Client: How can an antibody cover a hydrophobic patch while satisfying the charged and polar groups around it? That is the problem at this site on Coenzyme PQQ synthesis protein D (PqqD) from Cyanophyceae.

The target sequence is: MISDNSLIVAKKEQVSSALAGEAVILNLESGVYYGLNPVGASIWNLIQKSTSVREIRDAILEEYNVDFDQCDRDVKALLEQLQDQGMIEVQHETAA

The starting Fv, numbered sequentially along each chain, is: VH: QVQLVQSGAEVKKPGASVKVSCKASGYGSDQYNANWVRQAPGQGLEWMGEILILFGAIYYDEKFQGRVTMTRDTSISTAYMELSRLRSDDTAVYYCARDDDSRDRSLAYWGQGTTVTVSS VL: DIQMTQSPSFLSASVGDRVTITCRASQSISNRLAWYQQKPEKAPKRLIYKASTLDSGVPSRFSGSGSGTEFTLTISSLQPEDFATYYCQQSYSYPFTFGQGTKLEIK

Consultant: All structures and outcomes here are computed, and no binding has been measured. In the starting model, heavy F55 in CDR-H2 lies among target V39, G40, I43, D74, V75 and L78, with a backbone-to-backbone hydrogen bond to N37. Heavy L52 rests on the neighbouring helix face, and CDR-H3 forms salt bridges with target D69, D72, R73 and E80.

Client: What does heavy L52H do?

Consultant: Predicted affinity decreases from the start. Leucine covers target A77, L78 and Q81, whereas the histidine mutant has no reliable pose. A flat, polar ring probably suits this largely aliphatic surface less well.

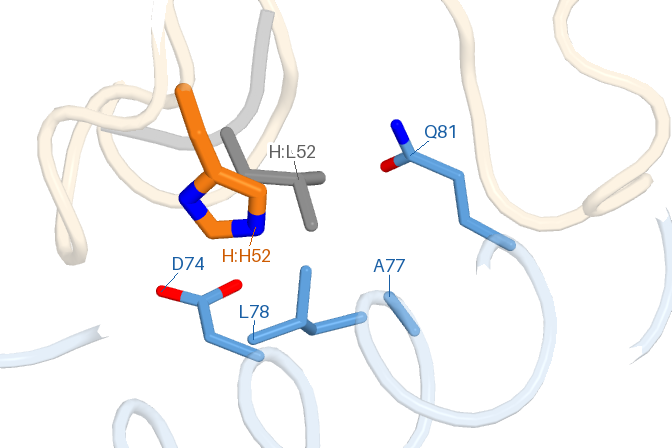
Heavy L52H near target A77, L78 and Q81, with the old side chain gray, the new one orange and target residues blue. Dashes in these pictures mark polar contacts in a single prediction; the text follows the consensus of the predictions, so the two can differ.

Client: And heavy L52K?

Consultant: It is inferior to the start by the score. The model cannot place this mutant with confidence. Lysine's charged tip may be costly to bury where leucine meets target A77 and L78.

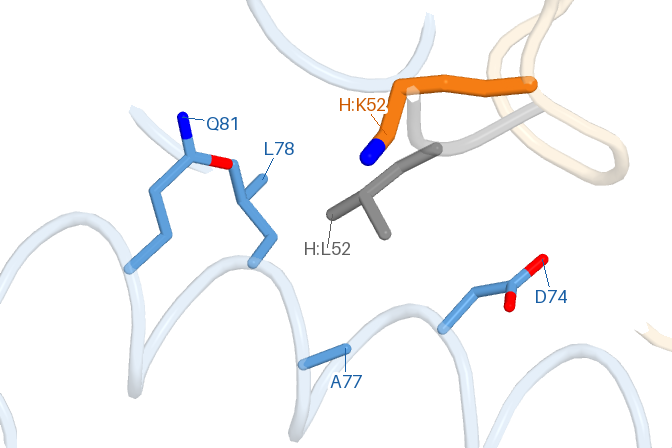
Heavy L52K beside target D74, A77, L78 and Q81.

Client: What about heavy A57M, in the same loop?

Consultant: That gives a predicted loss. Alanine only grazes target G35, L36, L78 and Q81, and with methionine the pose becomes uncertain. There may be too little room for a long side chain.

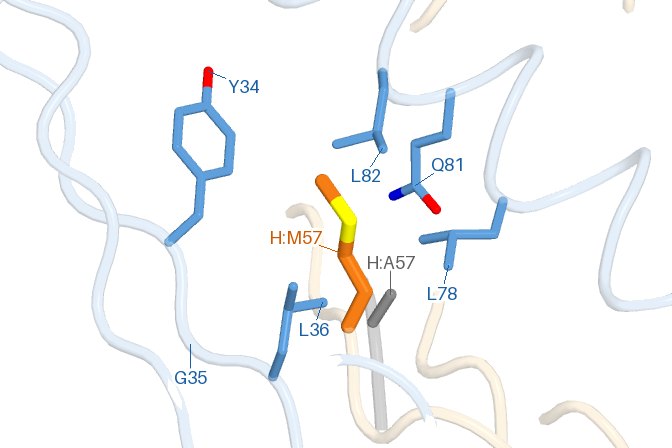
Heavy A57M among target Y34, G35, L36, L78 and Q81.

Client: How does heavy R103D, in CDR-H3, fare?

Consultant: It brings a large predicted gain and becomes the running best. Arginine lies against target D69 and forms salt bridges with D69 and D72, while aspartate makes no lasting contact. The contacts do not explain the gain, though exposed salt bridges often contribute little because water already solvates both partners well.

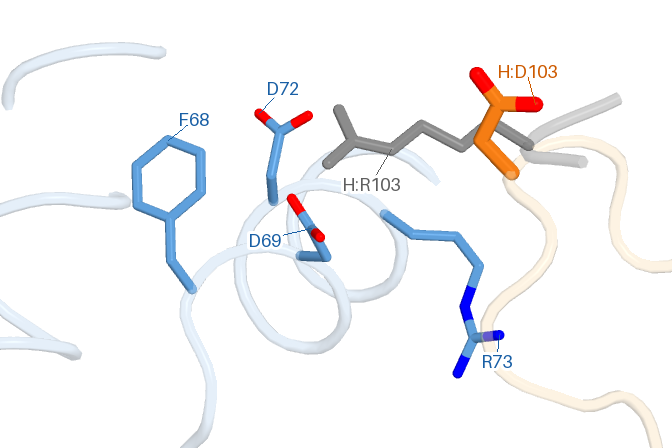
Heavy R103D with target F68, D69, D72 and R73.

Client: On that background, what of heavy Q31T, F55A, A57V and D100Y?

Consultant: Predicted affinity decreases sharply, and no dependable pose emerges. In the running best, heavy Q31 and D100 make backbone hydrogen bonds to target Q70 and R73 respectively, and heavy A57 meets target Y34. Stripping the heavy F55 ring from its hydrophobic pocket is a plausible cause, but the four effects cannot be separated.

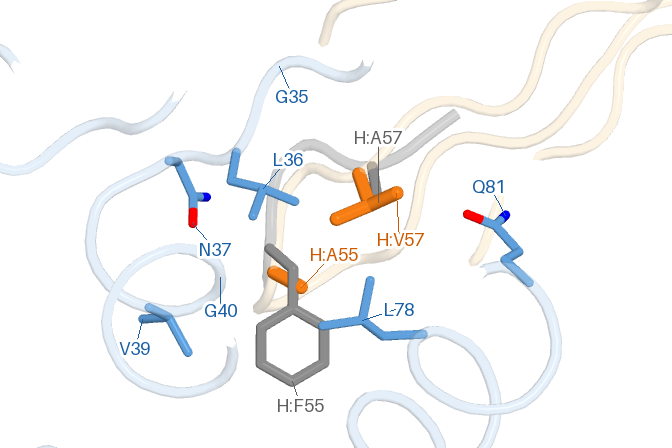
Heavy F55A and A57V near target L36, N37, V39, G40 and L78.

Client: What happens with heavy G56D, D100Q and D101Q plus light Y94I?

Consultant: This mutant is far superior by the score, and all four mutations are carried forward. Heavy D56 rests against target N37, which glycine only brushes. Heavy Q101 gains closer contact with target R73, while heavy Q100 loses the backbone hydrogen bond to it.

In CDR-L3, light I94 still touches target Q81, but trades tyrosine's E80 contact and Q81 hydrogen bond for packing and a backbone hydrogen bond with D84. Heavy E50 now bonds to target Q81, and heavy A57 eases off target Y34. This mutant alone cannot apportion the credit.

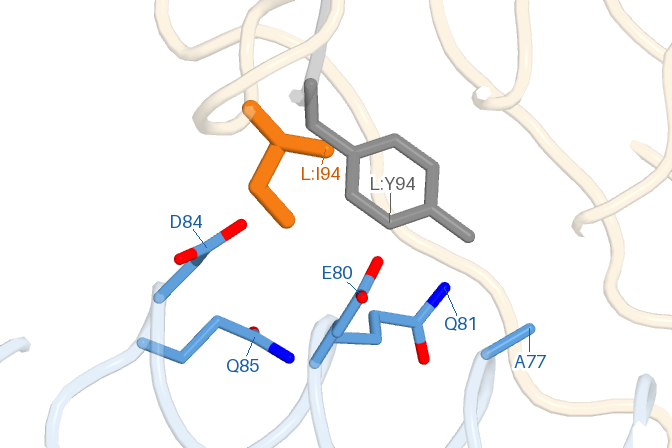
Light Y94I beside target E80, Q81, D84 and Q85.

Client: Suppose we add heavy F55D, I58V and S102Y with light I94L?

Consultant: The predicted loss is large, with no trustworthy pose. In the running best, heavy I58 and S102 hardly reach the target, while light I94 engages target Q81 and D84. Putting a carboxylate into the pocket of heavy F55, beside acidic target D74, is the likeliest problem, although it is not isolated.

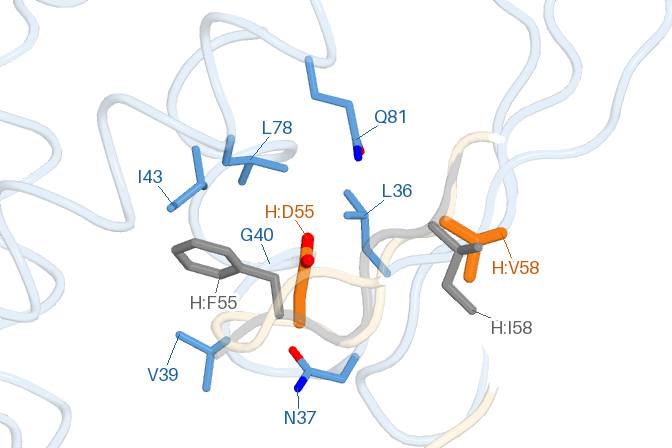
Heavy F55D and I58V, overlaid on the earlier design's pose, near target N37, V39, I43, L78 and Q81.

Client: And heavy F55Y, I58V, Q101Y and S102D?

Consultant: By the score, that is far inferior to the running best. Its placement is uncertain, so the fate of the contact between heavy Q101 and target R73 is unknown. Heavy Y55 keeps a ring but may lack room or a partner for its hydroxyl near target I43 and V75. The other mutations could also contribute.

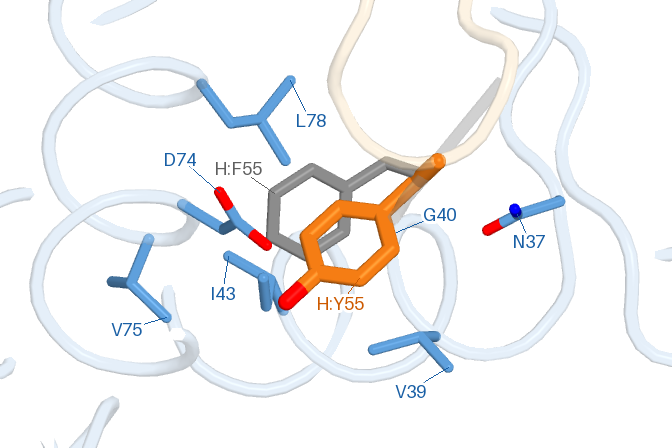
Heavy F55Y among target V39, G40, I43, D74, V75 and L78.

Client: What about heavy D56G, A57G and Q101D with light I94Y?

Consultant: Predicted affinity decreases greatly. Heavy G56 and D101 only skim target N37 and R73 respectively. Target Q81 loses its hydrogen bonds with heavy A57 and E50, but gains others with light Y94 and the heavy I58 backbone. The tyrosine also reaches target E80 and keeps the D84 contacts, which apparently cannot compensate. Two added glycines may also loosen CDR-H2.

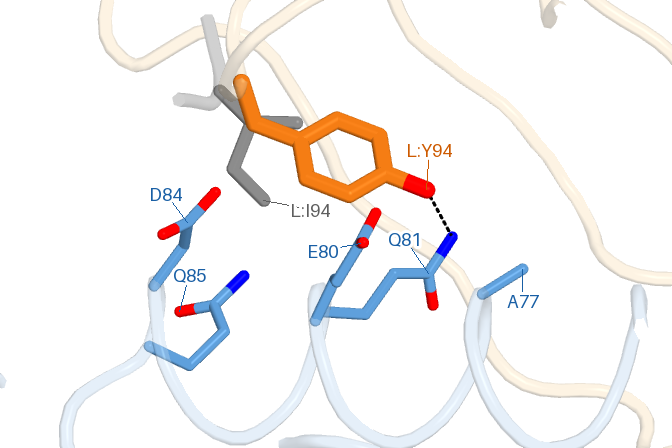
Light I94Y with target E80, Q81, D84 and Q85.

Client: What does heavy Q100D do alone?

Consultant: Predicted affinity increases, so the running best now has the starting aspartate back. Both residues only brush target R73, and the contacts offer no explanation. Longer-range attraction to that arginine or a better loop shape are possibilities.

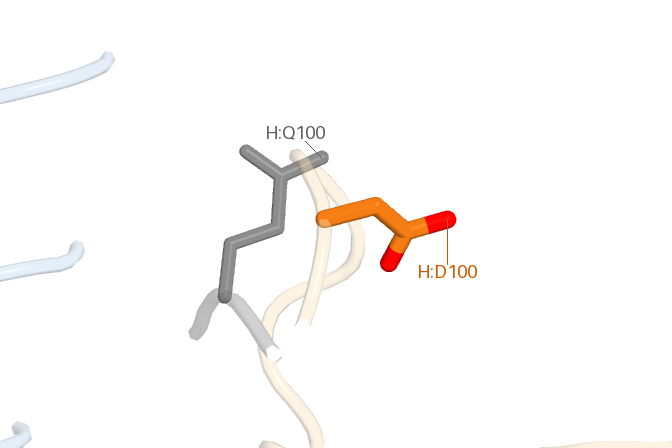
Heavy Q100D, with the earlier binder overlaid on the mutant's pose and no target residue near enough to draw.

Client: How about heavy L52N, F55L and I58T with light R32Y?

Consultant: There is a large predicted loss, and the pose is unresolved. Heavy L52 and F55, both against target L78 in the running best, become polar and smaller respectively. Tyrosine also cannot reproduce the salt bridge from light R32, in CDR-L1, to target E80. Any of these could matter.

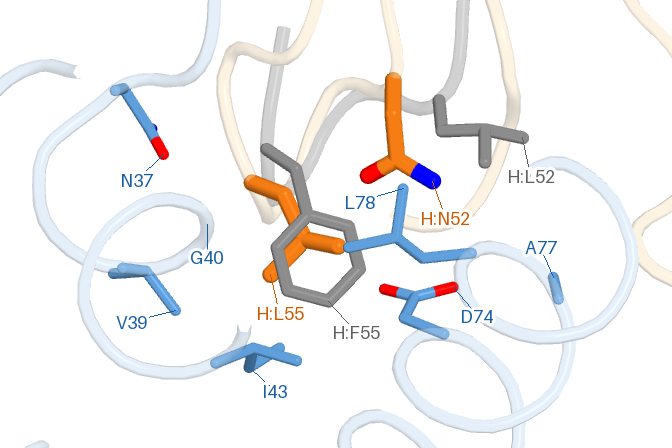
Heavy F55L and L52N near target V39, I43, D74, A77 and L78.

Client: And heavy Y32W, F55M, D100S and Q101N?

Consultant: This mutant is far inferior by the score. Heavy M55 keeps the backbone bond to target N37 and much of the packing, but misses I43 and V75. In CDR-H1, heavy W32 loses tyrosine's contact with target R73, although heavy N101 and the S100 backbone gain hydrogen bonds to it. Incomplete filling of the pocket may help outweigh those bonds.

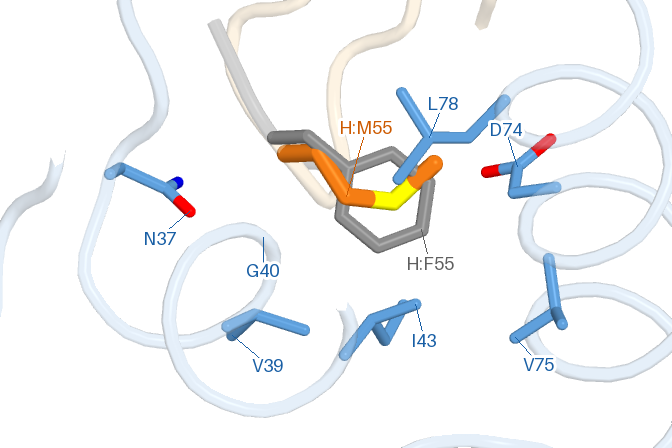
Heavy F55M among target N37, V39, I43, V75 and L78.

Client: What is the effect of heavy A57Q?

Consultant: Predicted affinity decreases steeply. Glutamine presses on target L78, which alanine only grazes, and heavy N33 gains a hydrogen bond to target D74. However, heavy F55 swaps its backbone-to-backbone bond with target N37 for a different hydrogen bond, and heavy Y59 and Q65 lose target Q85 and V32 respectively. As with methionine, extra bulk may displace the loop.

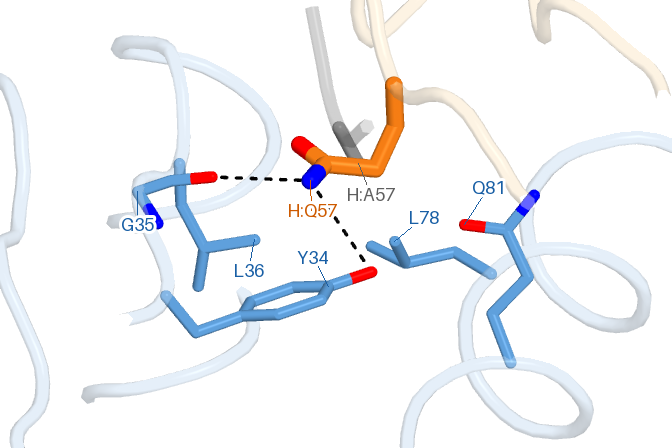
Heavy A57Q beside target Y34, G35, L36, L78 and Q81.

Client: And heavy D56G by itself?

Consultant: The result is a predicted loss. Glycine gives up the packing against target N37, while heavy L54 gains target V39 and heavy Q65 loses target V32. This isolates a contribution from aspartate, perhaps through its contact or a less flexible turn.

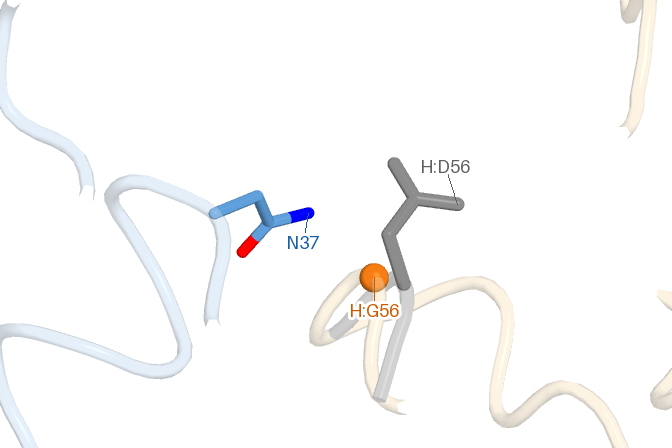
Heavy D56G next to target N37.

Client: What comes of heavy Q31L, F55L, I58T and L107F?

Consultant: The score puts it far below the running best, and no convincing pose is found. Before mutation, heavy Q31 touches target Q70, heavy I58 is marginal, and heavy L107 has no stable contact. Leucine may underfill the pocket of heavy F55, but both mutants with F55L also carry I58T and other changes.

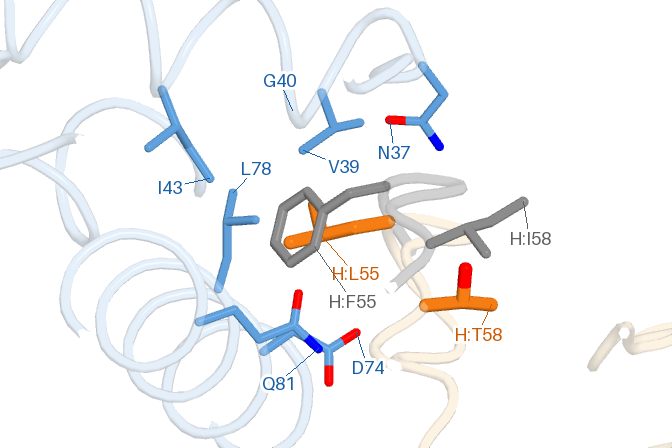
Heavy F55L and I58T near target N37, V39, I43, L78 and Q81.

Client: What about heavy I58Y and Q101W with light R32N and S93K?

Consultant: Predicted affinity decreases greatly. Heavy W101 adds packing on target Q70 and R73 and a backbone hydrogen bond to R73, while heavy Y58 stays peripheral. The light chain, however, loses its R32 salt bridge to target E80 and the hydrogen bonds from its S93 and I94 to target D84. Those losses may dominate, even though heavy Y59 picks up a bond to target D84.

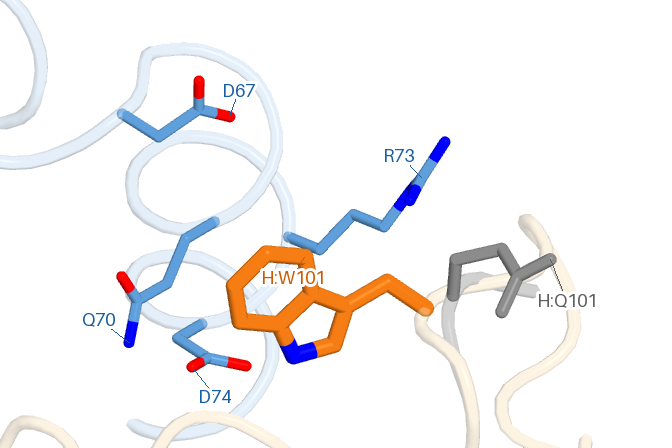
Heavy Q101W with target D67, Q70, R73 and D74.

Client: Which design is best overall?

Consultant: The one with heavy G56D, D101Q and R103D and light Y94I. It is far superior to the start by the score, and its interface is confidently predicted.

Its sequence is: VH: QVQLVQSGAEVKKPGASVKVSCKASGYGSDQYNANWVRQAPGQGLEWMGEILILFDAIYYDEKFQGRVTMTRDTSISTAYMELSRLRSDDTAVYYCARDDQSDDRSLAYWGQGTTVTVSS VL: DIQMTQSPSFLSASVGDRVTITCRASQSISNRLAWYQQKPEKAPKRLIYKASTLDSGVPSRFSGSGSGTEFTLTISSLQPEDFATYYCQQSYSIPFTFGQGTKLEIK

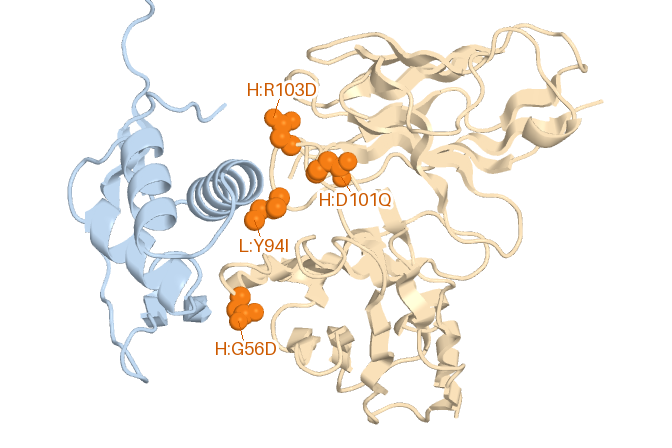
The whole final complex, with the target pale blue, the binder pale orange and side chains that differ from the start as orange spheres.

Client: So what does this target want from a binder?

Consultant: The predictions favor a hydrophobic centre on CDR-H2. Heavy F55 fills the pocket lined by target V39, I43, V75 and L78 and pairs its backbone with target N37, while heavy L52 covers target A77 and L78. Beside them, a small alanine is preferred at heavy 57, and aspartate over glycine at heavy 56.

At the rim, the favored design meets target R73 with heavy D99, target E80 with heavy R105 and light R32, target Q81 with heavy E50 and Y59, and target D84 with light S93 and I94. None of those pairings is tested alone. Single mutations do support aspartate at heavy 100 and 103, despite little or no direct contact.

The predictions argue against polar or charged residues at heavy 52 and bulk at heavy 57. Every mutant replacing heavy F55 or light R32 shows a large predicted loss, though always alongside other mutations, so both are best kept. Extra salt bridges or hydrogen bonds at the edge do not by themselves assure a predicted gain.